The target, a DUF3052 domain-containing protein from Actinomycetes: MVQEFGYDDDVDERLRESIAELTGEELVDEDDDGIFDAALLWWRSDDEGDLTDALVDVLGSVEGGGAILVLTPKAGREGHVSPSDVAEAATTAGLSQTSAVSAGPDWSGTRLVTPKVNR

The starting design, a 91-residue minibinder: PLEEEEEEILKEFVRELAEYFKENGIPERYLQEFLDEVLYLMDKGKPFKEILEYVREFLESKGIEDYNELVYIVAIYAKKLRKLRKKEEKQ

Backbone model:
């Protein structure tokens, strides 16, 4: 199951639908207290707060060794976040970047992995 | 109620810290100092970023290069405690 953070009316609905089809389940709202296999985080430079703090909130909902896909507006769009800022925030939160991901025409994706811990 | 839940979270946090310290050769006498500082930063309302930077600096002072595991442990329990405090505010 995949939890979604930062949903708003600017998200890529086709991407969301593709993920739901692949998992066979609807994306789970960010208010759910559960533990999930992966998470999506839609993040814009004008969102309130700090990306590192947002990543900490997200990583607490993801199983160890799970994935976080950070989705940021592409260069030239309002709310654009540079790939280096995403990488820096991820490093600060203790996450490993595995790849940049094609996320459609309007969004860049950065795939992060949570550490595996003995829990 | 909430006091019991906080106590359980703290017990788990201490258990995880003690195991991490043992596995990584950090003397147990540093555990209380570490815990006190993390909790102090949380009580002051510091962003997770500042708390996690302290964790990295602590490990660097012990010569430990791979800090991702301890950073992750602290992030988990810091989030749990912040979430619990938000529940208190909404009562």
């Amino acid at each position: 199951m995949v939890q979604e953070f930062g949903y708003d009316d600017d998200v890529d609905e086709r991407l969301r639908e593709s993920i739901a089809e692949l998992t066979g389940e609807e994306l789970v709202d960010e208010d759910d207290d559960g533990i999930f296999d992966a998470a999506l985080l839609w993040w814009r430079s004008d969102d309130e707060g700090d990306l590192t703090d947002a990543l900490v909130d997200v990583l607490g909902s993801v199983e160890g060794g799970g994935a976080i896909l950070v989705l940021t507006p592409k260069a030239g769009r309002e709310g654009h976040v540079s790939p280096s800022d995403v990488a820096e925030a991820a490093t600060t939160a203790g996450l490993s970047q595995t790849s940049a991901v094609s996320a459609g025409p309007d969004w860049s994706g950065t795939r992060l992995v949570t550490p595996k811990v003995n829990r | 109620p909430l006091e019991e839940e906080e106590e359980e979270i703290l017990k788990e946090f201490v258990r995880e810290l003690a195991e991490y310290f043992k596995e990584n050769g950090i003397p147990e006498r540093y555990l209380q100092e570490f815990l006190d500082e993390v909790l102090y930063l949380m009580d002051k309302g510091k962003p997770f970023k500042e708390i996690l930077e302290y964790v990295r600096e602590f490990l660097e002072s012990k010569g430990i290069e791979d800090y991702n595991e301890l950073v992750y442990i602290v992030a988990i329990y810091a989030k749990k405690l912040r979430k619990l405090r938000k529940k208190e505010e909404k009562q």

The site centered on a target helix that mixes acidic residues (D53, D57) with nonpolar ones (V56, L59). Around it lay the target's T91 to G94 stretch, a loop carrying D33, and the tail from P115 to R119. The starting binder faced this surface with F48 and K49 from its third helix and a row of side chains, N68 through K83, from its fourth.

Each variant was made from the best design so far, called the parent, and compared with it. All structures and changes in binding described here are a computational model's predictions, not experimental observations.

The first substitution, E16Q in the binder's first helix, came out level in the prediction, so the parent stayed. Glutamate had only grazed target R119, and glutamine brushed both N118 and R119. Binder Y67 also picked up a contact with target T91. At such a loose edge, the negative charge seemed to matter little.

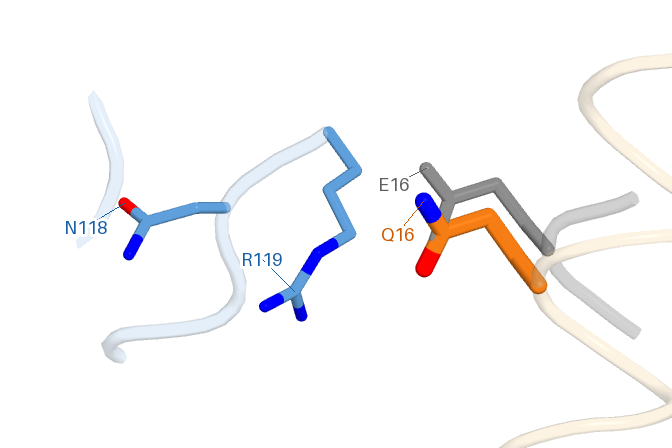
E16Q near target N118 and R119, with the old side chain in gray, the new one in orange and target residues in blue. Here and below, any dashes link polar atoms that lie close in one sampled model; the text goes by what most predictions agree on, which may be fewer bonds.

K79M, in the fourth helix, came out behind in the prediction. The lysine had rested against target D57 and donated a hydrogen bond to its backbone. Methionine has similar reach but neither the charge nor the donor group, which may explain why the model could no longer place the binder reliably.

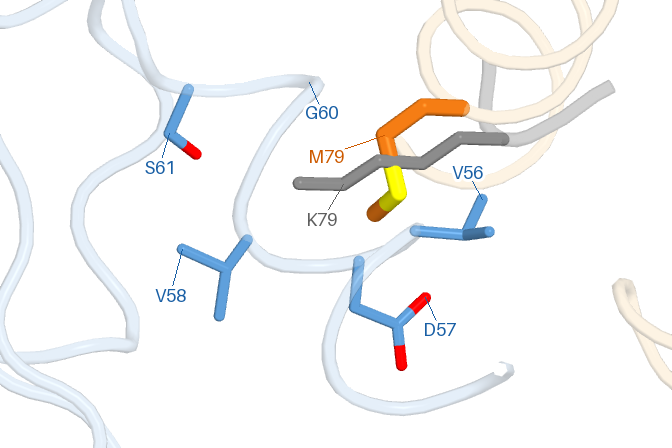
K79M beside target V56, D57 and G60.

For P47S with K83R, the predicted effect was negative. Binder P47, in the loop before the third helix, had lightly touched target D53, while K83 had formed a salt bridge with target D33. The variant's pose was uncertain. Arginine keeps the charge in a different shape and serine loosens the backbone, so either could have been responsible.

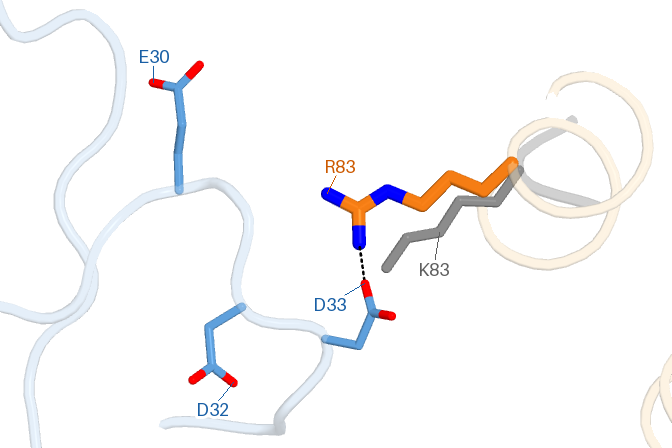
K83R with target E30, D32 and D33.

E69K and Y77S together put the design behind in the prediction. Neither of these fourth-helix residues had held a steady contact with the target, yet no dependable binding arrangement emerged. The contacts do not explain the loss.

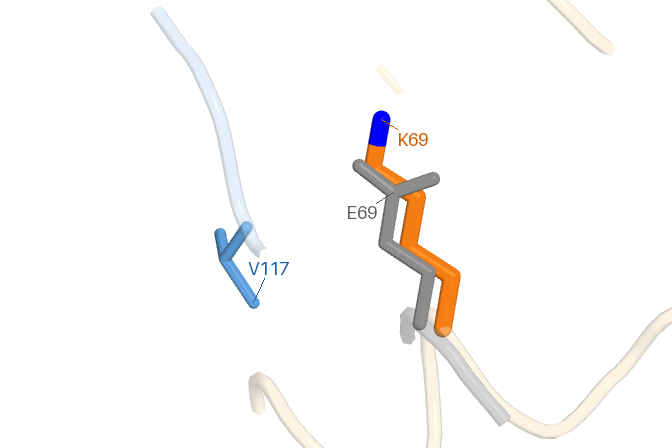
E69K near target V117.

The predicted effect of A75L with I76L was negative. In the parent, binder A75 sat against target V56, and I76 against target L59 and G60. The variant could not be docked with confidence. Both substitutions kept the patch nonpolar, so shape was the likelier problem, though the pair did not reveal which position was at fault.

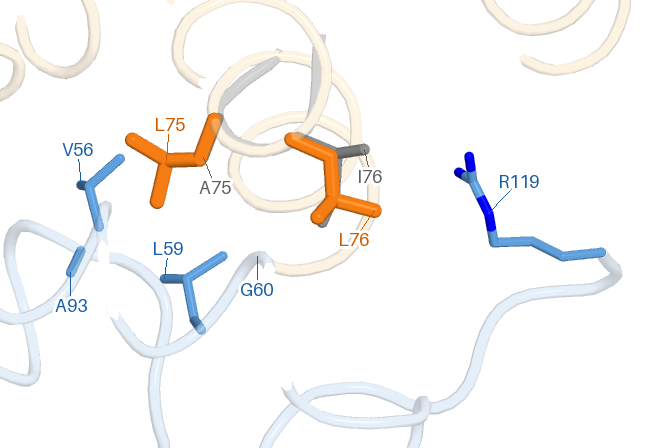
A75L and I76L laid onto the earlier design's pose, with target V56, L59 and G60.

E53I with V71L came out ahead in the prediction and became the parent. In the third helix, binder E53 had skimmed target T92, whereas isoleucine made no lasting contact. In the fourth, V71 had lain against target A93, and the longer leucine met G94 instead.

New contacts also appeared nearby: binder K49 formed a salt bridge with target D50, binder L52 settled against target T92, and binder N68 hydrogen-bonded to target S96. This suggests a small reseating of the two helices, for which neither substitution can take sole credit.

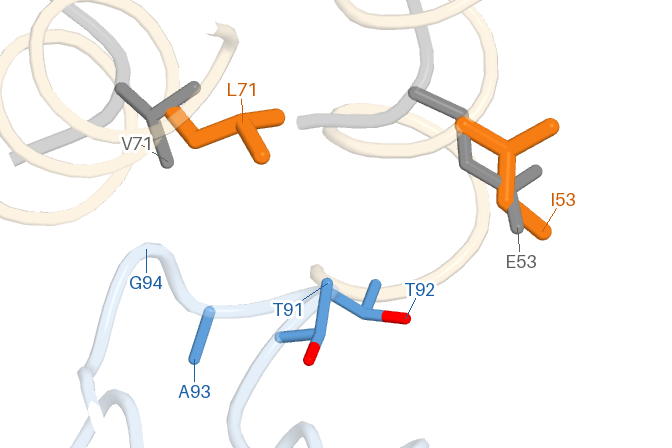
V71L and E53I alongside target T91, T92, A93 and G94.

L52N fell far behind in the prediction. The binder's leucine had been pressed against target T92, whose methyl group offers a small nonpolar surface. Asparagine is roughly similar in size but polar, and probably covered that surface poorly. The pose became unreliable.

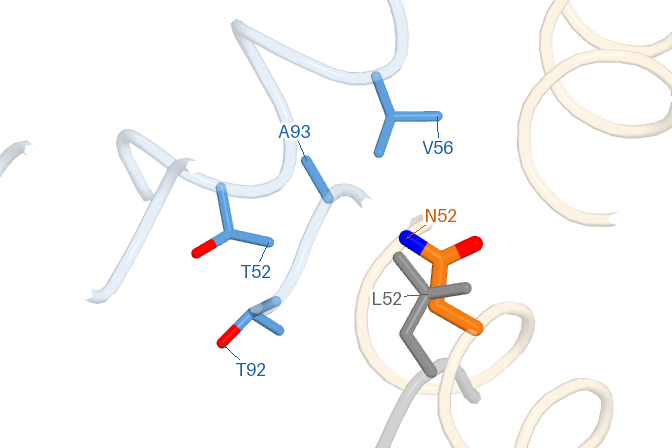
L52N among target T52, V56, T92 and A93.

Pairing E16D with L52F had a strongly negative predicted effect, again without a convincing pose. Binder E16 had only a faint contact with target R119, so suspicion falls more on position 52, where a rigid ring may not have fitted against target T92 as leucine did. The two substitutions were not separated, however.

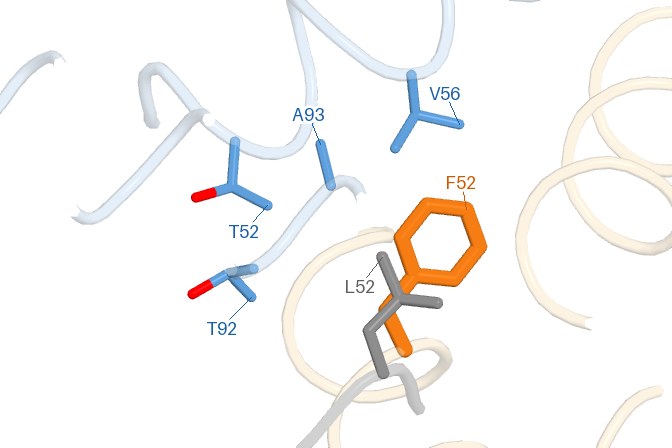
L52F with target T52, V56, T92 and A93.

Y20W, in the first helix, came out far ahead in the prediction and was carried forward. Tyrosine had made no steady target contact, and tryptophan only just reached target R119, while the hydrogen bond from binder N68 to target S96 disappeared. These changes hardly account for so large a gain. The bigger ring may have steadied the binder's own packing near the target's tail.

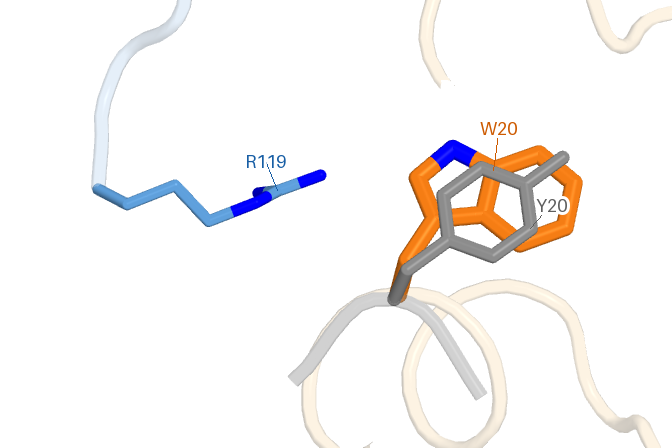
Y20W near target R119.

With F48L and K83E, the predicted effect was strongly negative. Binder F48 had covered target D53 and V56 and shared a backbone hydrogen bond with D53, but leucine kept only the V56 contact. At binder position 83, glutamate lost the salt bridge to target D33 and brought a like charge to an acidic loop. Either loss could have contributed.

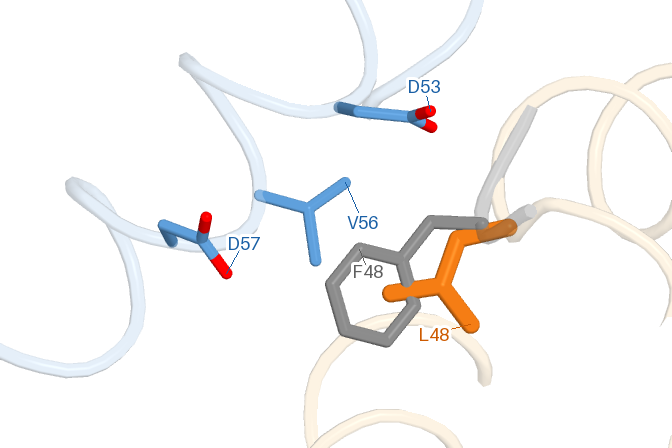
F48L against target D53, V56 and D57.

K49D landed far behind in the prediction. The binder's lysine had paired with target D50, lain along T52 and shared a backbone hydrogen bond with D53. Aspartate put a short, negative side chain near two target aspartates. Repulsion and lost packing are plausible reasons that no trustworthy pose remained.

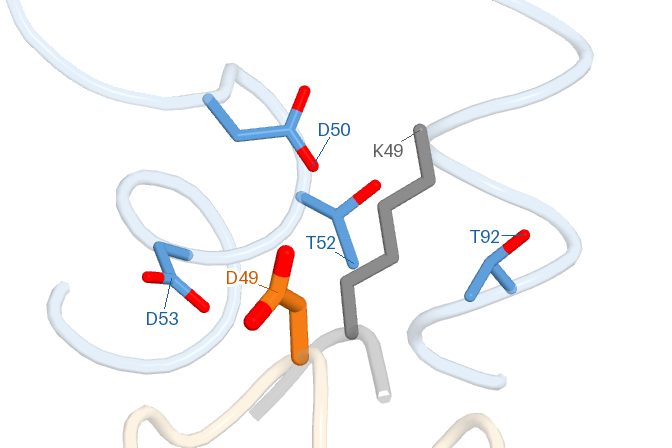
K49D beside target D50, T52 and D53.

The predicted effect of E37Q was neutral, and it was not kept. This second-helix position had no steady contact with the target as either glutamate or glutamine, so its charge apparently had little bearing on the interface.

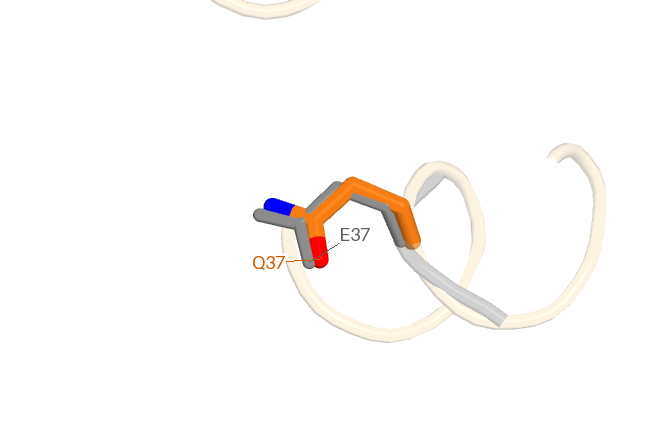
E37Q, with no target residue close enough to be drawn.

L52V had a strongly negative predicted effect and left the pose in doubt. Valine is nonpolar, but it is shorter than leucine and less comfortable in a helix, and it may have failed to reach target T92. Taken with the asparagine and phenylalanine variants, this suggested that binder position 52 needed leucine's shape as well as its greasiness.

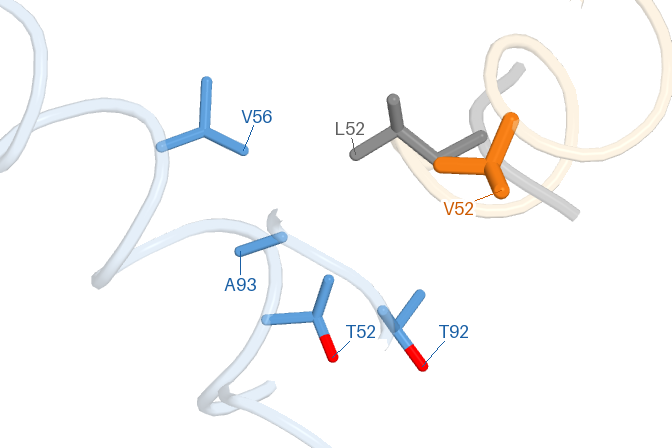
L52V facing target T52, V56, T92 and A93.

E16T with Y72F came out behind in the prediction. In this parent, binder E16 formed a salt bridge with target R119, and threonine made no stable contact in its place. At binder position 72, phenylalanine kept tyrosine's contacts with target L59, T114, P115 and V117. The lost bridge was the visible difference, but the missing hydroxyl or threonine's poor fit to a helix could also have mattered.

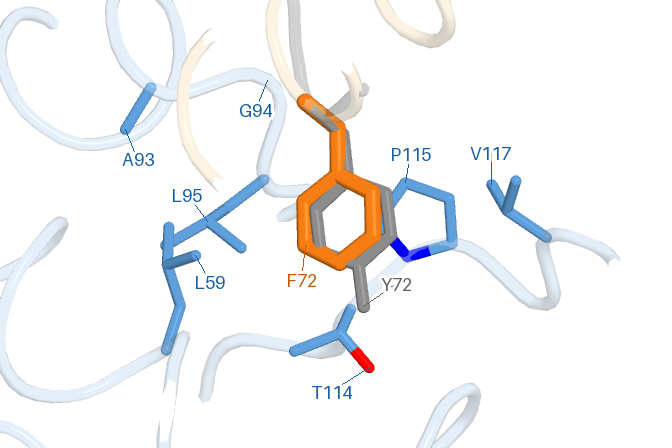
Y72F surrounded by target L59, T114, P115 and V117.

E16K with K83A finished even in the prediction, leaving the parent in place. The binder gave up its salt bridges to both target R119 and target D33. In exchange, K16 hydrogen-bonded to the backbone of target N118, and binder E69 came to rest on target V117. Neither bridge looked indispensable, although the new contacts may have offset their loss.

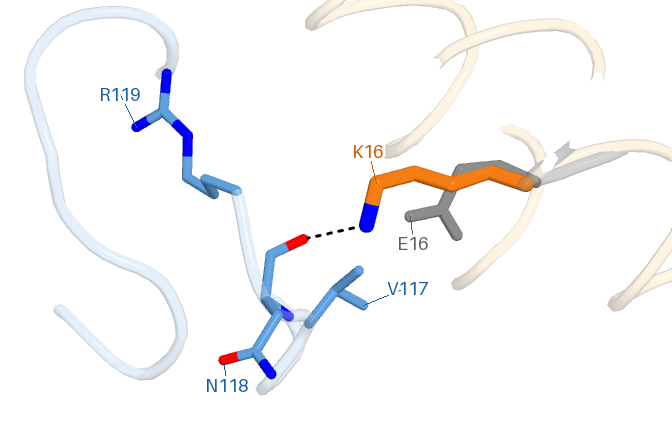
E16K next to target V117, N118 and R119.

On its own, I76L had a positive predicted effect and gave the next parent. Both side chains packed against target L59, so the contacts show no clear cause. Leucine favors helices more than isoleucine does and may have fitted a little more snugly. In hindsight, A75L became the likelier culprit in the earlier pairing, perhaps by crowding target V56, though that parent was different.

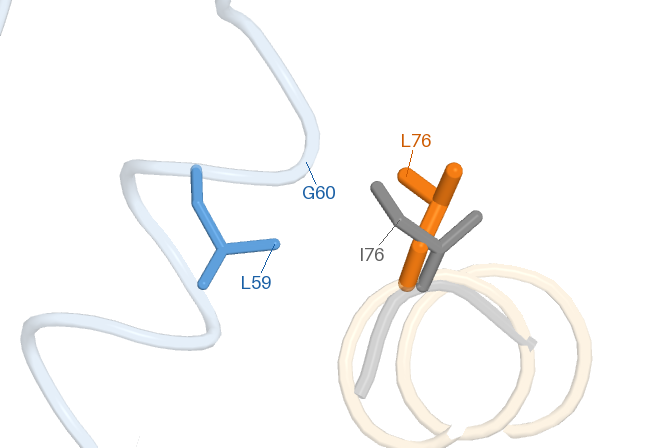
I76L beside target L59 and G60.

E16N with Y54W came out ahead in the prediction, and both were retained. Binder position 16 traded its salt bridge with target R119 for a glancing contact with target V117. Position 54, in the binder's third helix, made no steady target contact as tyrosine or tryptophan. The contacts leave the gain unexplained, and better packing within the binder is only one possibility.

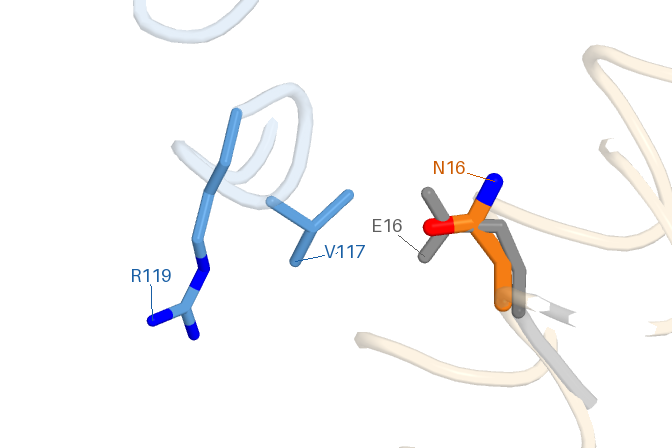
E16N near target V117 and R119.

D36N with Y40R made no real difference in the prediction and was set aside. Both positions lay in the binder's second helix, without steady target contacts before or after. A hydrogen bond from binder N68 to the backbone of target G94 dropped out at no evident cost.

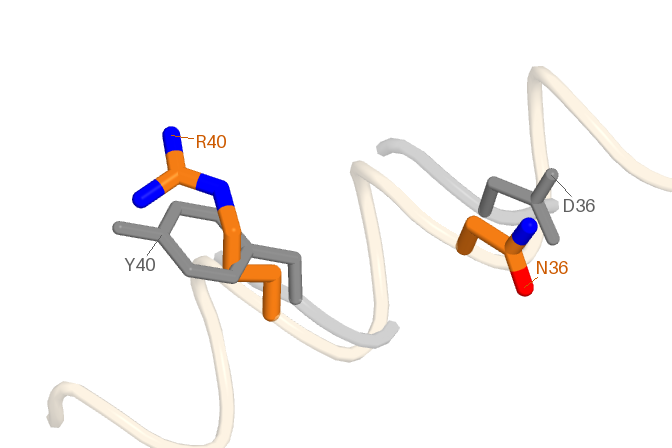
D36N and Y40R, with no target residue near enough to be shown.

K49R with L76R came out far behind in the prediction. Arginine at binder position 49 preserved lysine's contacts with target D50, T52 and D53, but arginine at 76 scarcely reached target L59, where leucine had packed. The binder also lost the hydrogen bond from its R56 to target T92, along with the contacts of its N68 and Y72 with target G94. A charge forced onto a nonpolar patch is the more plausible cause, though L76R was not tested alone.

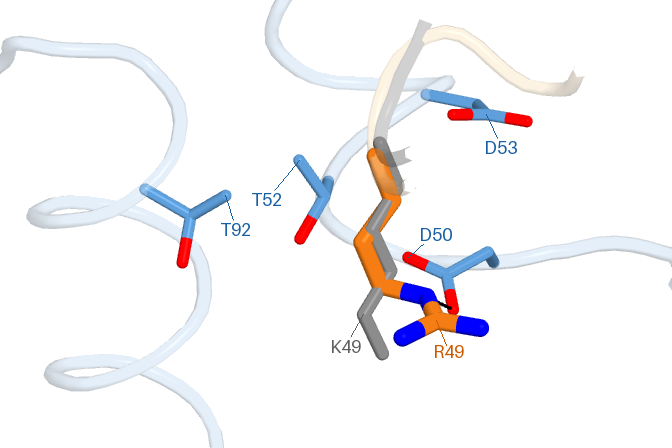
K49R with target D50, T52 and D53.

The best design overall carried E16N, Y20W, E53I, Y54W, V71L and I76L. It came out far ahead of the start in the prediction, with a confidently modelled interface.

Its sequence: PLEEEEEEILKEFVRNLAEWFKENGIPERYLQEFLDEVLYLMDKGKPFKEILIWVREFLESKGIEDYNELLYIVALYAKKLRKLRKKEEKQ

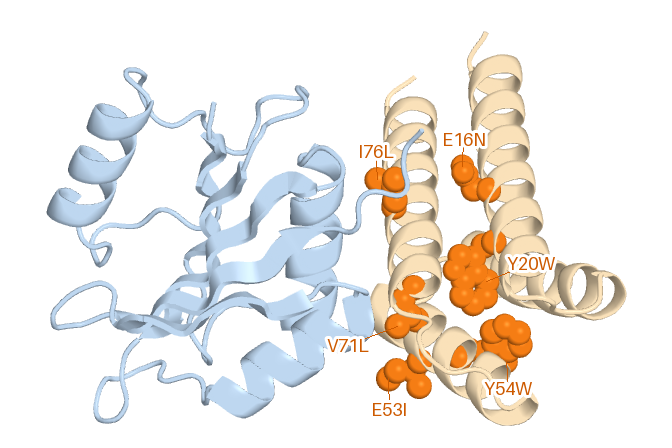
The final complex, with the target in pale blue, the binder in pale orange and the side chains that differ from the start as orange spheres.

For this target, the predictions favored a closely fitted nonpolar center on the binder's third and fourth helices. That meant F48 over target D53 and V56, leucine at 52 against target T92, a small A75 against target V56 and L59, and leucine at 76 against target L59. The ring of binder Y72 spanned target L59, G94, T114, P115 and V117, with binder E69 and I73 also resting on V117.

Around that center, the predictions favored positive side chains facing the target's aspartates, above all binder K49 at target D50 and binder K79 at target D57. The bridge from binder K83 to target D33 appeared more negotiable, as did the choice of residue at binder position 16. Binder R56 and N68 added hydrogen bonds to target T92 and the G94 backbone. Tryptophan at binder position 20 was strongly favored despite its minimal contact.

The modelled results argued against an acidic residue at binder position 49, an uncharged one at 79, and any of the tested departures from leucine at 52. More tentatively, since these changes came in pairs, they also argued against shrinking F48, enlarging A75, putting an acid at 83 or placing a charge at 76.